Researcher: The target is a Streptomyces protein containing an HNH endonuclease signature motif, possibly just one domain of it.

Target sequence: MSEPDYDFASDEPCGVHQRHTPKPSGTDLHHVWPKGMGGPDVAANKVPVCATGHQNIHRLLRALVATDGDVKPSFEKRFHPGEQKYARLGFERFKRGSL

Starting nanobody: QVQLQESGGGLVAAGGSLRLSCAASGNTSNLIIMGWYRQAPGKERELVASIMKFRPPYYADSVKGRFTISRDNAKNTVYLAMASLKPEDTAVYYCAAADIDDFDFDNYPLKNPKYWGQGTQVTVSS

Computed backbone of the complex, before any changes:
């Protein structure tokens, strides 16, 4: 069954970070497999993120692409675990060409 | 900050083959997609083929089965092998590329290139 990874219809927290205090007044819908890399524009490929999470996911994803997934652990560990999760999921979806 | 240098254009008889090369230099670590556009006299520039890291190539319908794009990721060089050339393939061929600085911008399959080469003429005689 193809279900959305996350549905942020209203009071959901940032999907990357557990909770924000205070709650962000708005979040970006991040394409996990980004549109610029051929990712589909569907709910199953979207997660709401705060601006910081969005930027950090992109930074780590750039490193994953540049190294073909062989990013130094010491560099990757600087990112929040949620950022690591979604950057790697995006990289894997990109490489295999499917959700 | 990225420079694209084409080579390999020229005159070739119909049915012949030609191989274009495009070398990228400068800040190339973020180049995710490279490809080829062409512009025939009096026509709009059109995407011919593109290749993204780790993904199968994209081809315009008019060149499928005749053209092959490939990429040397270590050298940031892209190649276009053109076979079974037709007079209608006559055009200026432009290397084009985009980096990953804006993942949210829909660039696939190379709709909005950030970088362009100067172009190389391909002329196919009948």
């Amino acid at each position: 069954m193809s279900e959305p990874d996350y549905d942020f219809a209203s009071d959901e927290p940032c999907g990357v970070h557990q909770r924000h205090t205070p709650k962000p007044s708005g979040t970006d819908l991040h394409h996990v497999w980004p549109k610029g890399m051929g990712g589909p524009d569907v709910a199953a490929n979207k997660v709401p993120v705060c601006a910081t999470g969005h930027q950090n996911i992109h930074r780590l994803l750039r490193a994953l692409v540049a190294t073909d997934g062989d990013v130094k652990p010491s560099f990757e560990k600087r990112f929040h675990p949620g950022e690591q999760k979604y950057a790697r999921l995006g990289f894997e979806r990109f490489k295999r060409g499917s959700l | 900050q990225v420079q694209l240098q084409e080579s390999g254009g020229g005159l070739v008889a119909a049915g012949g083959s030609l191989r274009l090369s495009c070398a990228a230099s400068g800040n190339t670590s973020n180049l995710i997609i490279m490809g080829w556009y062409r512009q025939a006299p009096g026509k709009e520039r059109e995407l011919v083929a593109s290749i993204m890291k780790f993904r199968p190539p994209y081809y315009a319908d008019s060149v499928k089965g005749r053209f092959t794009i490939s990429r040397d990721n270590a050298k940031n060089t892209v190649y276009l092998a053109m076979a079974s050339l037709k007079p209608e393939d006559t055009a200026v061929y432009y290397c084009a590329a985009a980096d990953i600085d804006d993942f949210d911008f829909d660039n696939y399959p190379l709709k909005n290139p950030k970088y362009w080469g100067q172009g190389t003429q391909v002329t196919v005689s009948s």

Where is the site?

Modeller: It spans two helical stretches of the target, H54 to A66 and F91 to R96, and the loop around G36. Numbering is sequential along each chain, with no antibody scheme. Every verdict on binding comes from a predicted score for the interface, and the structures too are computed, not measured.

Researcher: Call the best design so far the template. Edits name binder residues, and their partners belong to the target. What does A98→L/F105→L do in CDR3?

Modeller: A98 has no lasting contact, and F105 makes a backbone-to-backbone hydrogen bond with G36. Computed binding goes up, so this mutant becomes the template. L105 keeps that bond and nestles among P34, M37, H58 and R62, while L98 stays off the target. Binder K53 gains a hydrogen bond to V65, and the I100 and F103 backbones to R62, though a few contacts lapse. Leucine probably fits better than the rigid ring, but the edits are not separated.

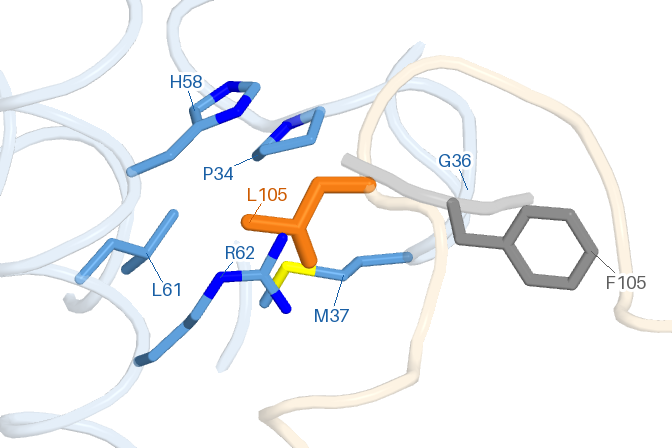
F105→L near target P34, M37, H58 and R62, with the old side chain gray, the new one orange and target residues blue. Each close-up shows one of several predicted models, with close polar atoms joined by dashes; the text counts only contacts that most of the models share.

Researcher: And I32→Y/K53→L/D106→Q?

Modeller: I32 in CDR1 rests on V65, K53 in CDR2 hydrogen-bonds to the V65 and A66 backbone, and D106 in CDR3 grazes K35, G36, H54 and H58. The calculation strongly disfavors the mutant and finds no reliable placement. Leucine cannot donate lysine's hydrogen bonds, which is one possible cause among three.

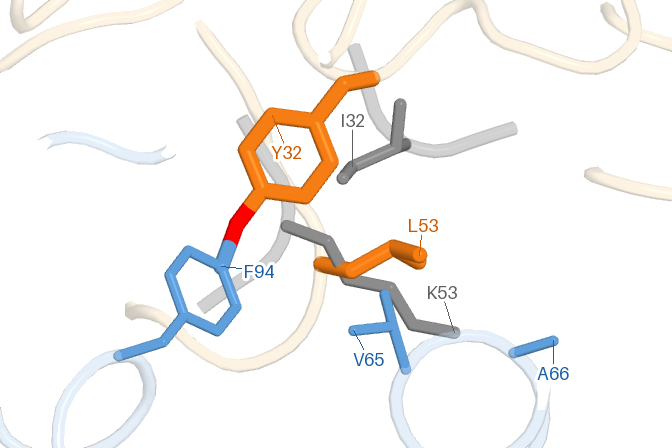
K53→L and I32→Y with target V65, A66 and F94.

Researcher: What about Y58→D/D101→W?

Modeller: Y58 in CDR2 makes no persistent contact, and D101 in CDR3 only brushes R62. Predicted affinity increases, and both edits enter the template. W101 lies against R62 and A63, while D58 remains uninvolved. A broad indole suits arginine's flat charged group and its carbon chain, so tryptophan is the likelier contributor.

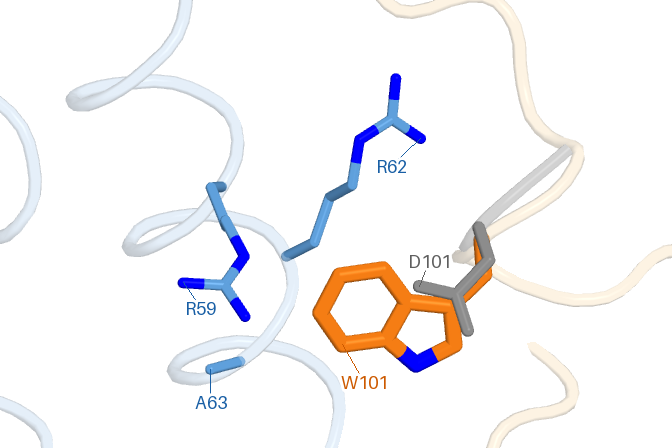
D101→W beside target R59, R62 and A63.

Researcher: How does R55→M/W101→D fare?

Modeller: R55 in CDR2 leans on F94 and hydrogen-bonds to its backbone, and W101 covers R62 and A63. The modelled interaction gets much weaker, with no dependable pose. Methionine has no side-chain donor and aspartate has little surface, so two holds on the target may go at once.

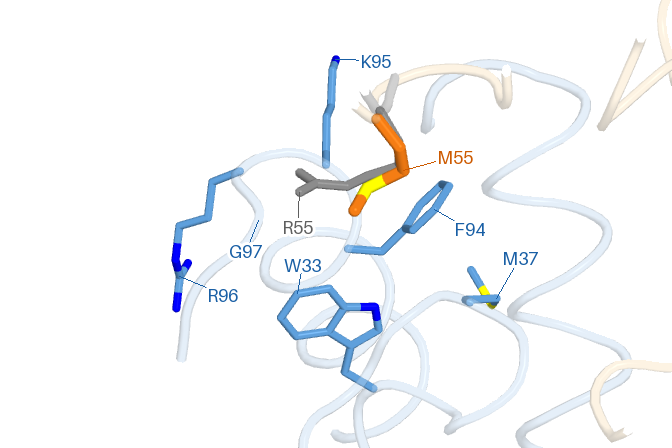
R55→M, overlaid on the template's pose, near target W33, F94 and K95.

Researcher: What happens with N30→A/D106→L?

Modeller: N30 in CDR1 skims A66, and D106 skims K35, G36, H54 and H58. Computed binding is essentially unchanged, and the template stays. Both replacements touch the target just as lightly, suggesting that these edge positions contribute little.

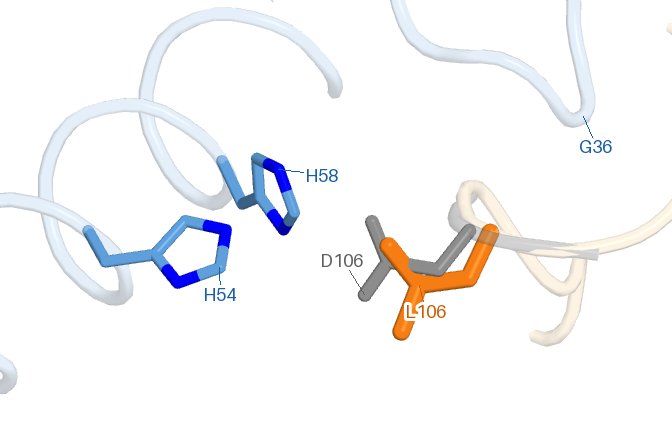
D106→L near target G36, H54 and H58.

Researcher: And I100→Q alone?

Modeller: I100 in CDR3 presses against R62 and V65, and its backbone hydrogen-bonds to R62. Predicted affinity decreases sharply. Q100 merely grazes R62 and A66, the pose shifts, and both W101's packing and K53's bond to V65 disappear. A flexible polar side chain seems a poor substitute on this largely nonpolar patch.

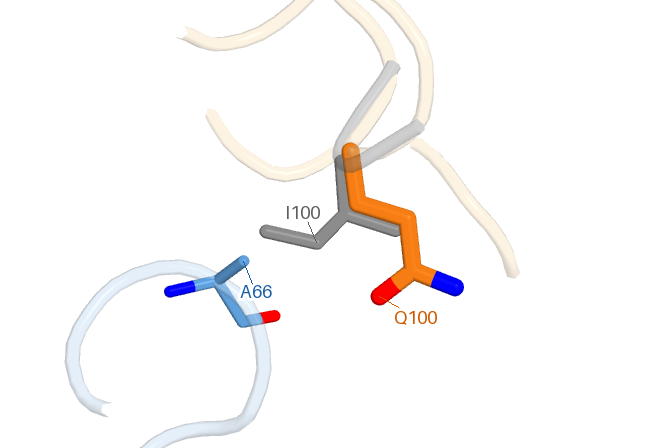
I100→Q near target A66, with the old binder overlaid on the new pose.

Researcher: What does I100→A/L105→Y give?

Modeller: I100 holds R62 and V65, and L105 sits among P34, M37, H58 and R62. The mutant is far inferior by the score. A100 hardly reaches R62, and Y105 keeps P34, M37 and the G36 bond but loses H58 and R62. Alanine may be too small, and tyrosine, like the original phenylalanine, may be the wrong shape.

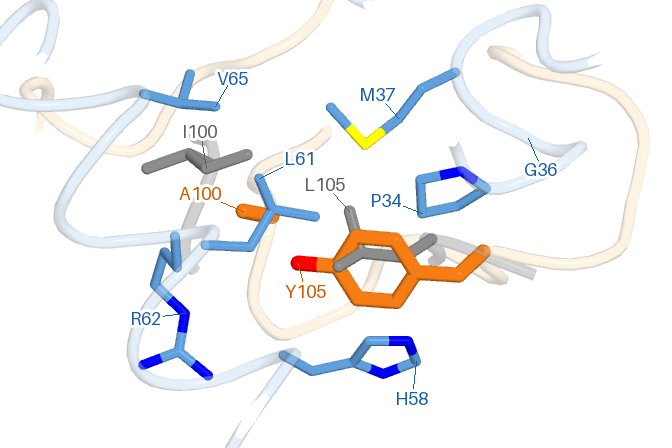
L105→Y and I100→A with target P34, M37, H58, R62 and V65.

Researcher: And I100→A by itself?

Modeller: Only the isoleucine against R62 and V65 changes here. Computed binding goes down a long way. A100 touches A66 instead, and the backbone bond to R62 is gone. This edit is enough for a large loss, so the preceding mutant says little about tyrosine. Position 100 apparently needs bulk as well as nonpolar character.

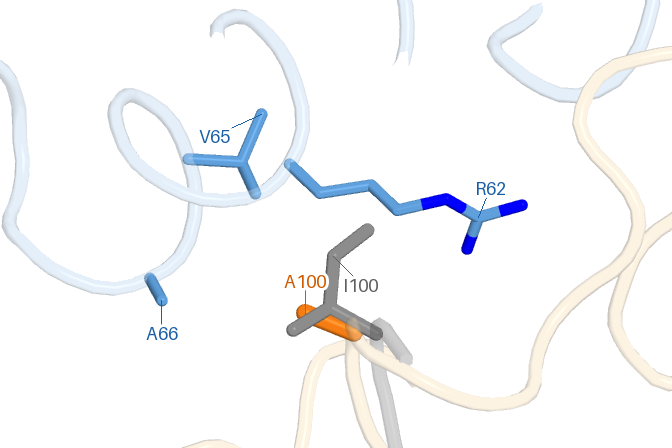
I100→A near target R62, V65 and A66.

Researcher: How about M52→E/R55→K in CDR2?

Modeller: M52 bridges M37 and F94, and R55 has its packing and hydrogen bond with F94. The calculation disfavors the pair. K55 preserves both interactions, whereas E52 keeps F94 but loses M37. Putting a charge between two hydrophobic residues is the likelier cost, though lysine is not cleared.

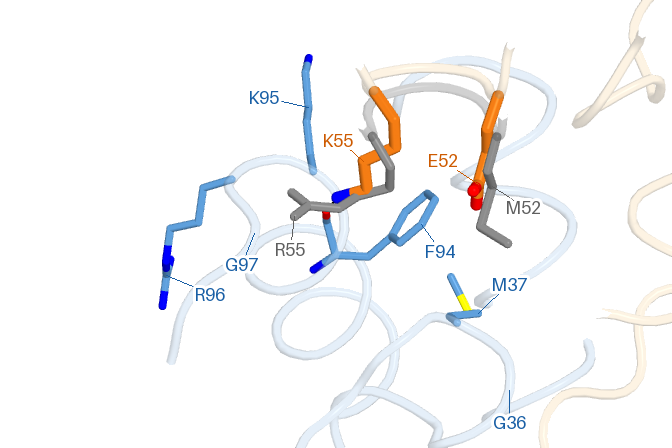
R55→K and M52→E with target M37, F94 and K95.

Researcher: What comes of K53→L/R55→Y?

Modeller: These residues hydrogen-bond to the backbone of V65 and F94, respectively. Predicted affinity decreases greatly, and no trustworthy pose emerges. Removing both long, positively charged donors plausibly leaves CDR2 unanchored.

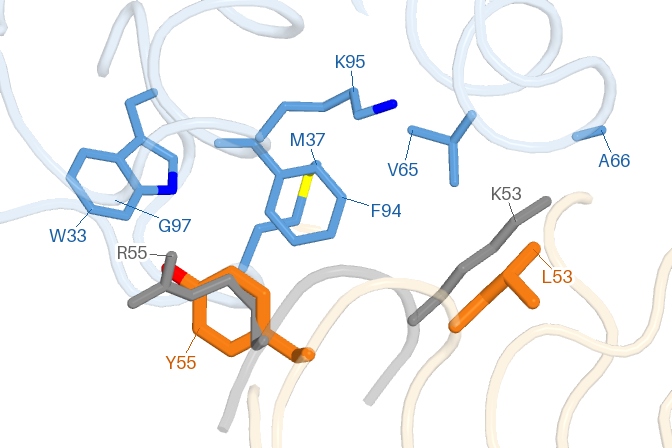
R55→Y and K53→L with target V65, A66, F94 and K95.

Researcher: And I32→Y/R55→Y/P109→Y?

Modeller: I32 now just brushes V65, R55 engages F94, and P109 in CDR3 brushes G36. This mutant is heavily disfavored by the calculation, which cannot place it with confidence. R55 has the most to lose, but three added rings could also crowd the interface.

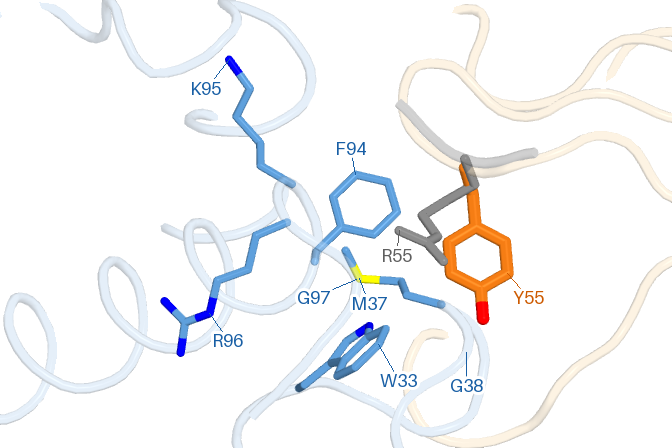
R55→Y near target W33, M37, F94 and K95.

Researcher: What does D104→W/L105→R do?

Modeller: D104 in CDR3 lightly touches G36, and L105 fills the space between the target's loop and helix. The modelled interaction gets far weaker. W104 adds no real contact, R105 retains only the G36 backbone bond, and I100 loses its bond to R62. Arginine probably suits neither nonpolar P34 and M37 nor like-charged R62, though tryptophan may share the blame.

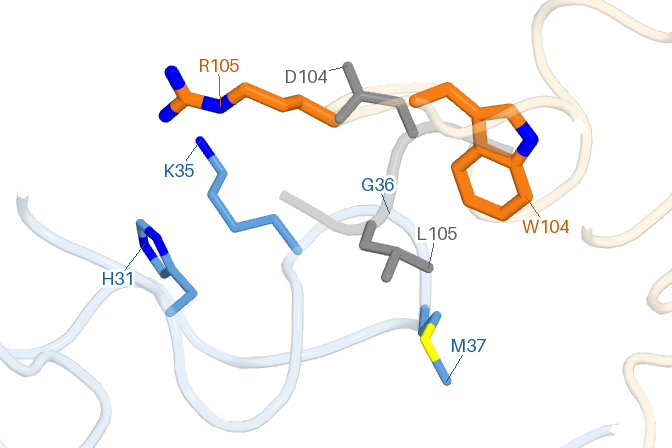
L105→R and D104→W near target K35, G36 and M37, with the old binder overlaid on the new pose.

Researcher: How does I100→V/W101→D/N107→R compare?

Modeller: I100 contacts R62 and V65, W101 contacts R62 and A63, and N107 in CDR3 grazes G36. It is inferior by the score. V100 keeps its packing and bond with R62 but misses V65, while D101 and R107 make only glancing contact. Reduced coverage of the helix is a reasonable explanation, without singling out either smaller residue.

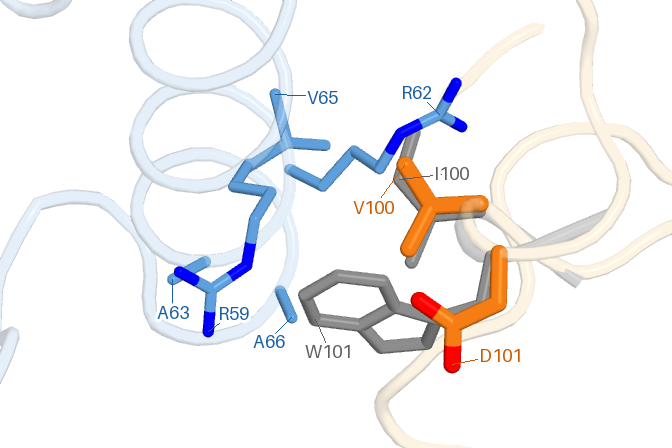
I100→V and W101→D beside target R62, A63 and V65.

Researcher: And D102→N/N107→K/K114→D, all in CDR3?

Modeller: D102 and K114 have no regular partner, and N107 skims G36. The modelled interaction gets stronger, making this the template. N102 brushes R62, K107 still skims G36, and D114 stays clear. Elsewhere W101 gains R59 and D106 hydrogen-bonds to H54, while F103 loses M37. The effect may be indirect, since the edited residues' own contacts do not explain it.

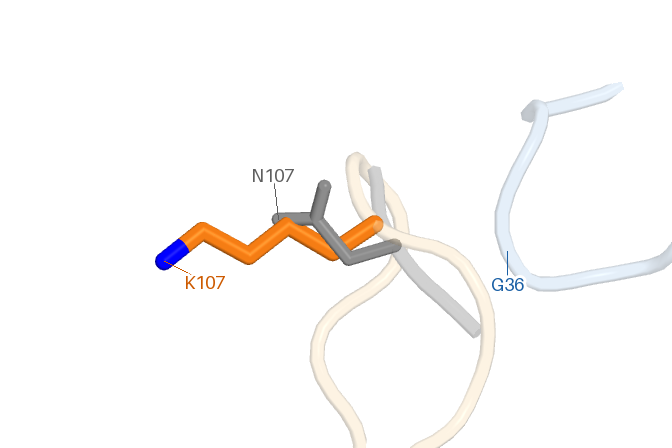
N107→K near target G36.

Researcher: What about N102→K/D106→F?

Modeller: N102 grazes R62, and D106 has its hydrogen bond to H54. Predicted affinity holds about level, so neither edit is kept. K102 also grazes R62, F106 lies against H54 and H58, and W101 loses R59. Ring packing may compensate for the lost bond, or position 106 may simply matter little.

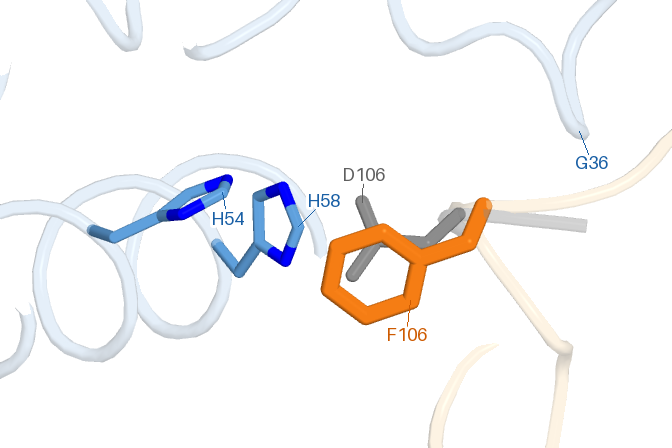
D106→F near target G36, H54 and H58.

Researcher: And P109→S?

Modeller: In this template P109 has no sustained contact. The edit is favored by the calculation and is carried forward. S109 does not engage the target either, but R55 regains a hydrogen bond to the K95 backbone, while the W101–R59 and D106–H54 contacts go. Removing proline's constraint might let CDR3 settle differently, though the contacts leave the cause uncertain.

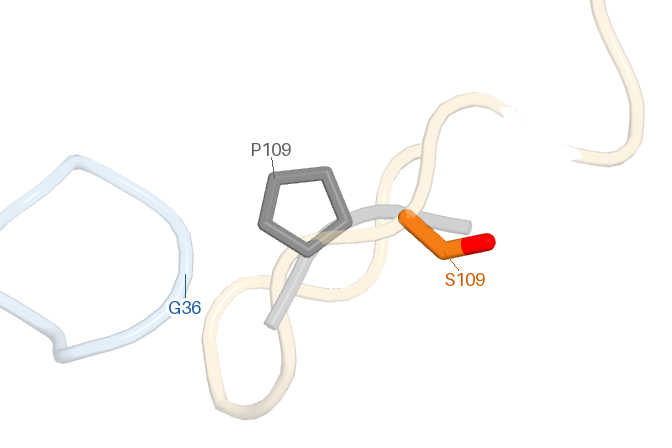
P109→S near target G36.

Researcher: What happens with R55→Y/D104→S?

Modeller: R55 rests on F94 and hydrogen-bonds to the backbone of F94 and K95, while D104 brushes G36. Computed binding goes down steeply. Y55 lies against W33 and G97 with neither bond, and S104 still brushes G36. The lost bonds are the likely cause, although every mutant with Y55 carries other edits.

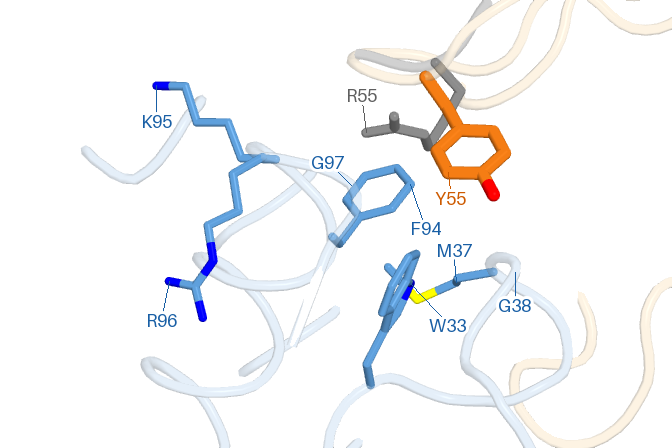
R55→Y near target W33, F94, K95 and G97.

Researcher: And I100→R/L105→N?

Modeller: I100 sits on R62 and V65, and L105 on P34, M37, H58 and R62, each with a backbone hydrogen bond. The modelled interaction gets much weaker. The pose shifts, leaving R100 scarcely touching R62 and N105 skimming K35 and G36. Polar replacements presumably undo both hydrophobic anchors.

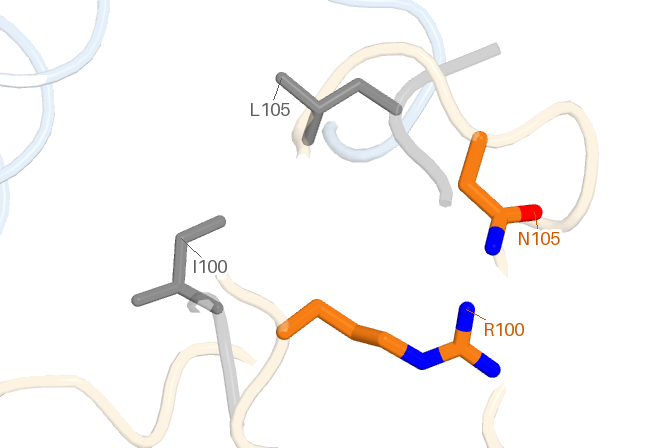
L105→N and I100→R, with the old binder overlaid on the new pose and no target residue near enough to draw.

Researcher: Which design comes out best overall?

Modeller: The template carrying Y58→D/A98→L/D101→W/D102→N/F105→L/N107→K/P109→S/K114→D. It is far superior to the start by the score, and its interface is predicted with confidence.

Final sequence: QVQLQESGGGLVAAGGSLRLSCAASGNTSNLIIMGWYRQAPGKERELVASIMKFRPPDYADSVKGRFTISRDNAKNTVYLAMASLKPEDTAVYYCAALDIWNFDLDKYSLKNPDYWGQGTQVTVSS

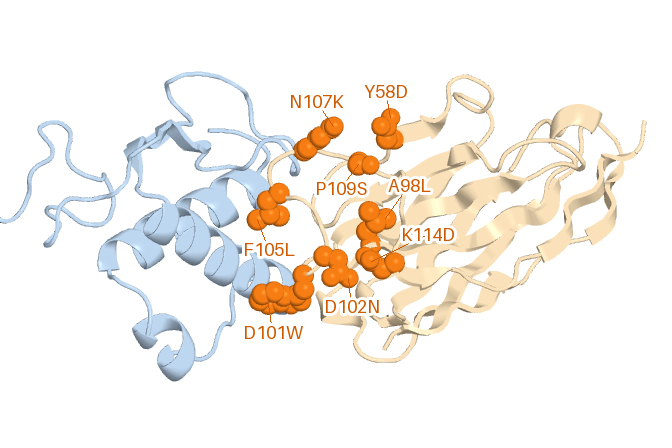
The whole final complex, with the target pale blue, the binder pale orange and side chains that differ from the start as orange spheres.

Researcher: So what does this target want from a binder?

Modeller: The predictions favor a hydrophobic CDR3 gathered around target R62. Binder position 100 takes isoleucine against R62 and V65, the best isolated preference. Position 101 suits a broad aromatic over R62 and A63, and 105 suits leucine among P34, M37, H58 and R62. Backbone hydrogen bonds join binder I100 and F103 to R62, and L105 to G36, which binder F103 and Y108 also touch.

In CDR2, they favor nonpolar M52 and F54 around target F94, with long, positively charged donors at 53 and 55 reaching the backbone of V65, F94 and K95. Away from direct contact, serine is preferred to proline at 109, while 30 and 106 appear tolerant.

The predictions argue against small or polar residues at 100. On evidence from combined edits, they also discourage charge at 52, polar residues or large rings at 105, a return to aspartate at 101, and trading the donors at 53 and 55 for hydrophobic or aromatic side chains.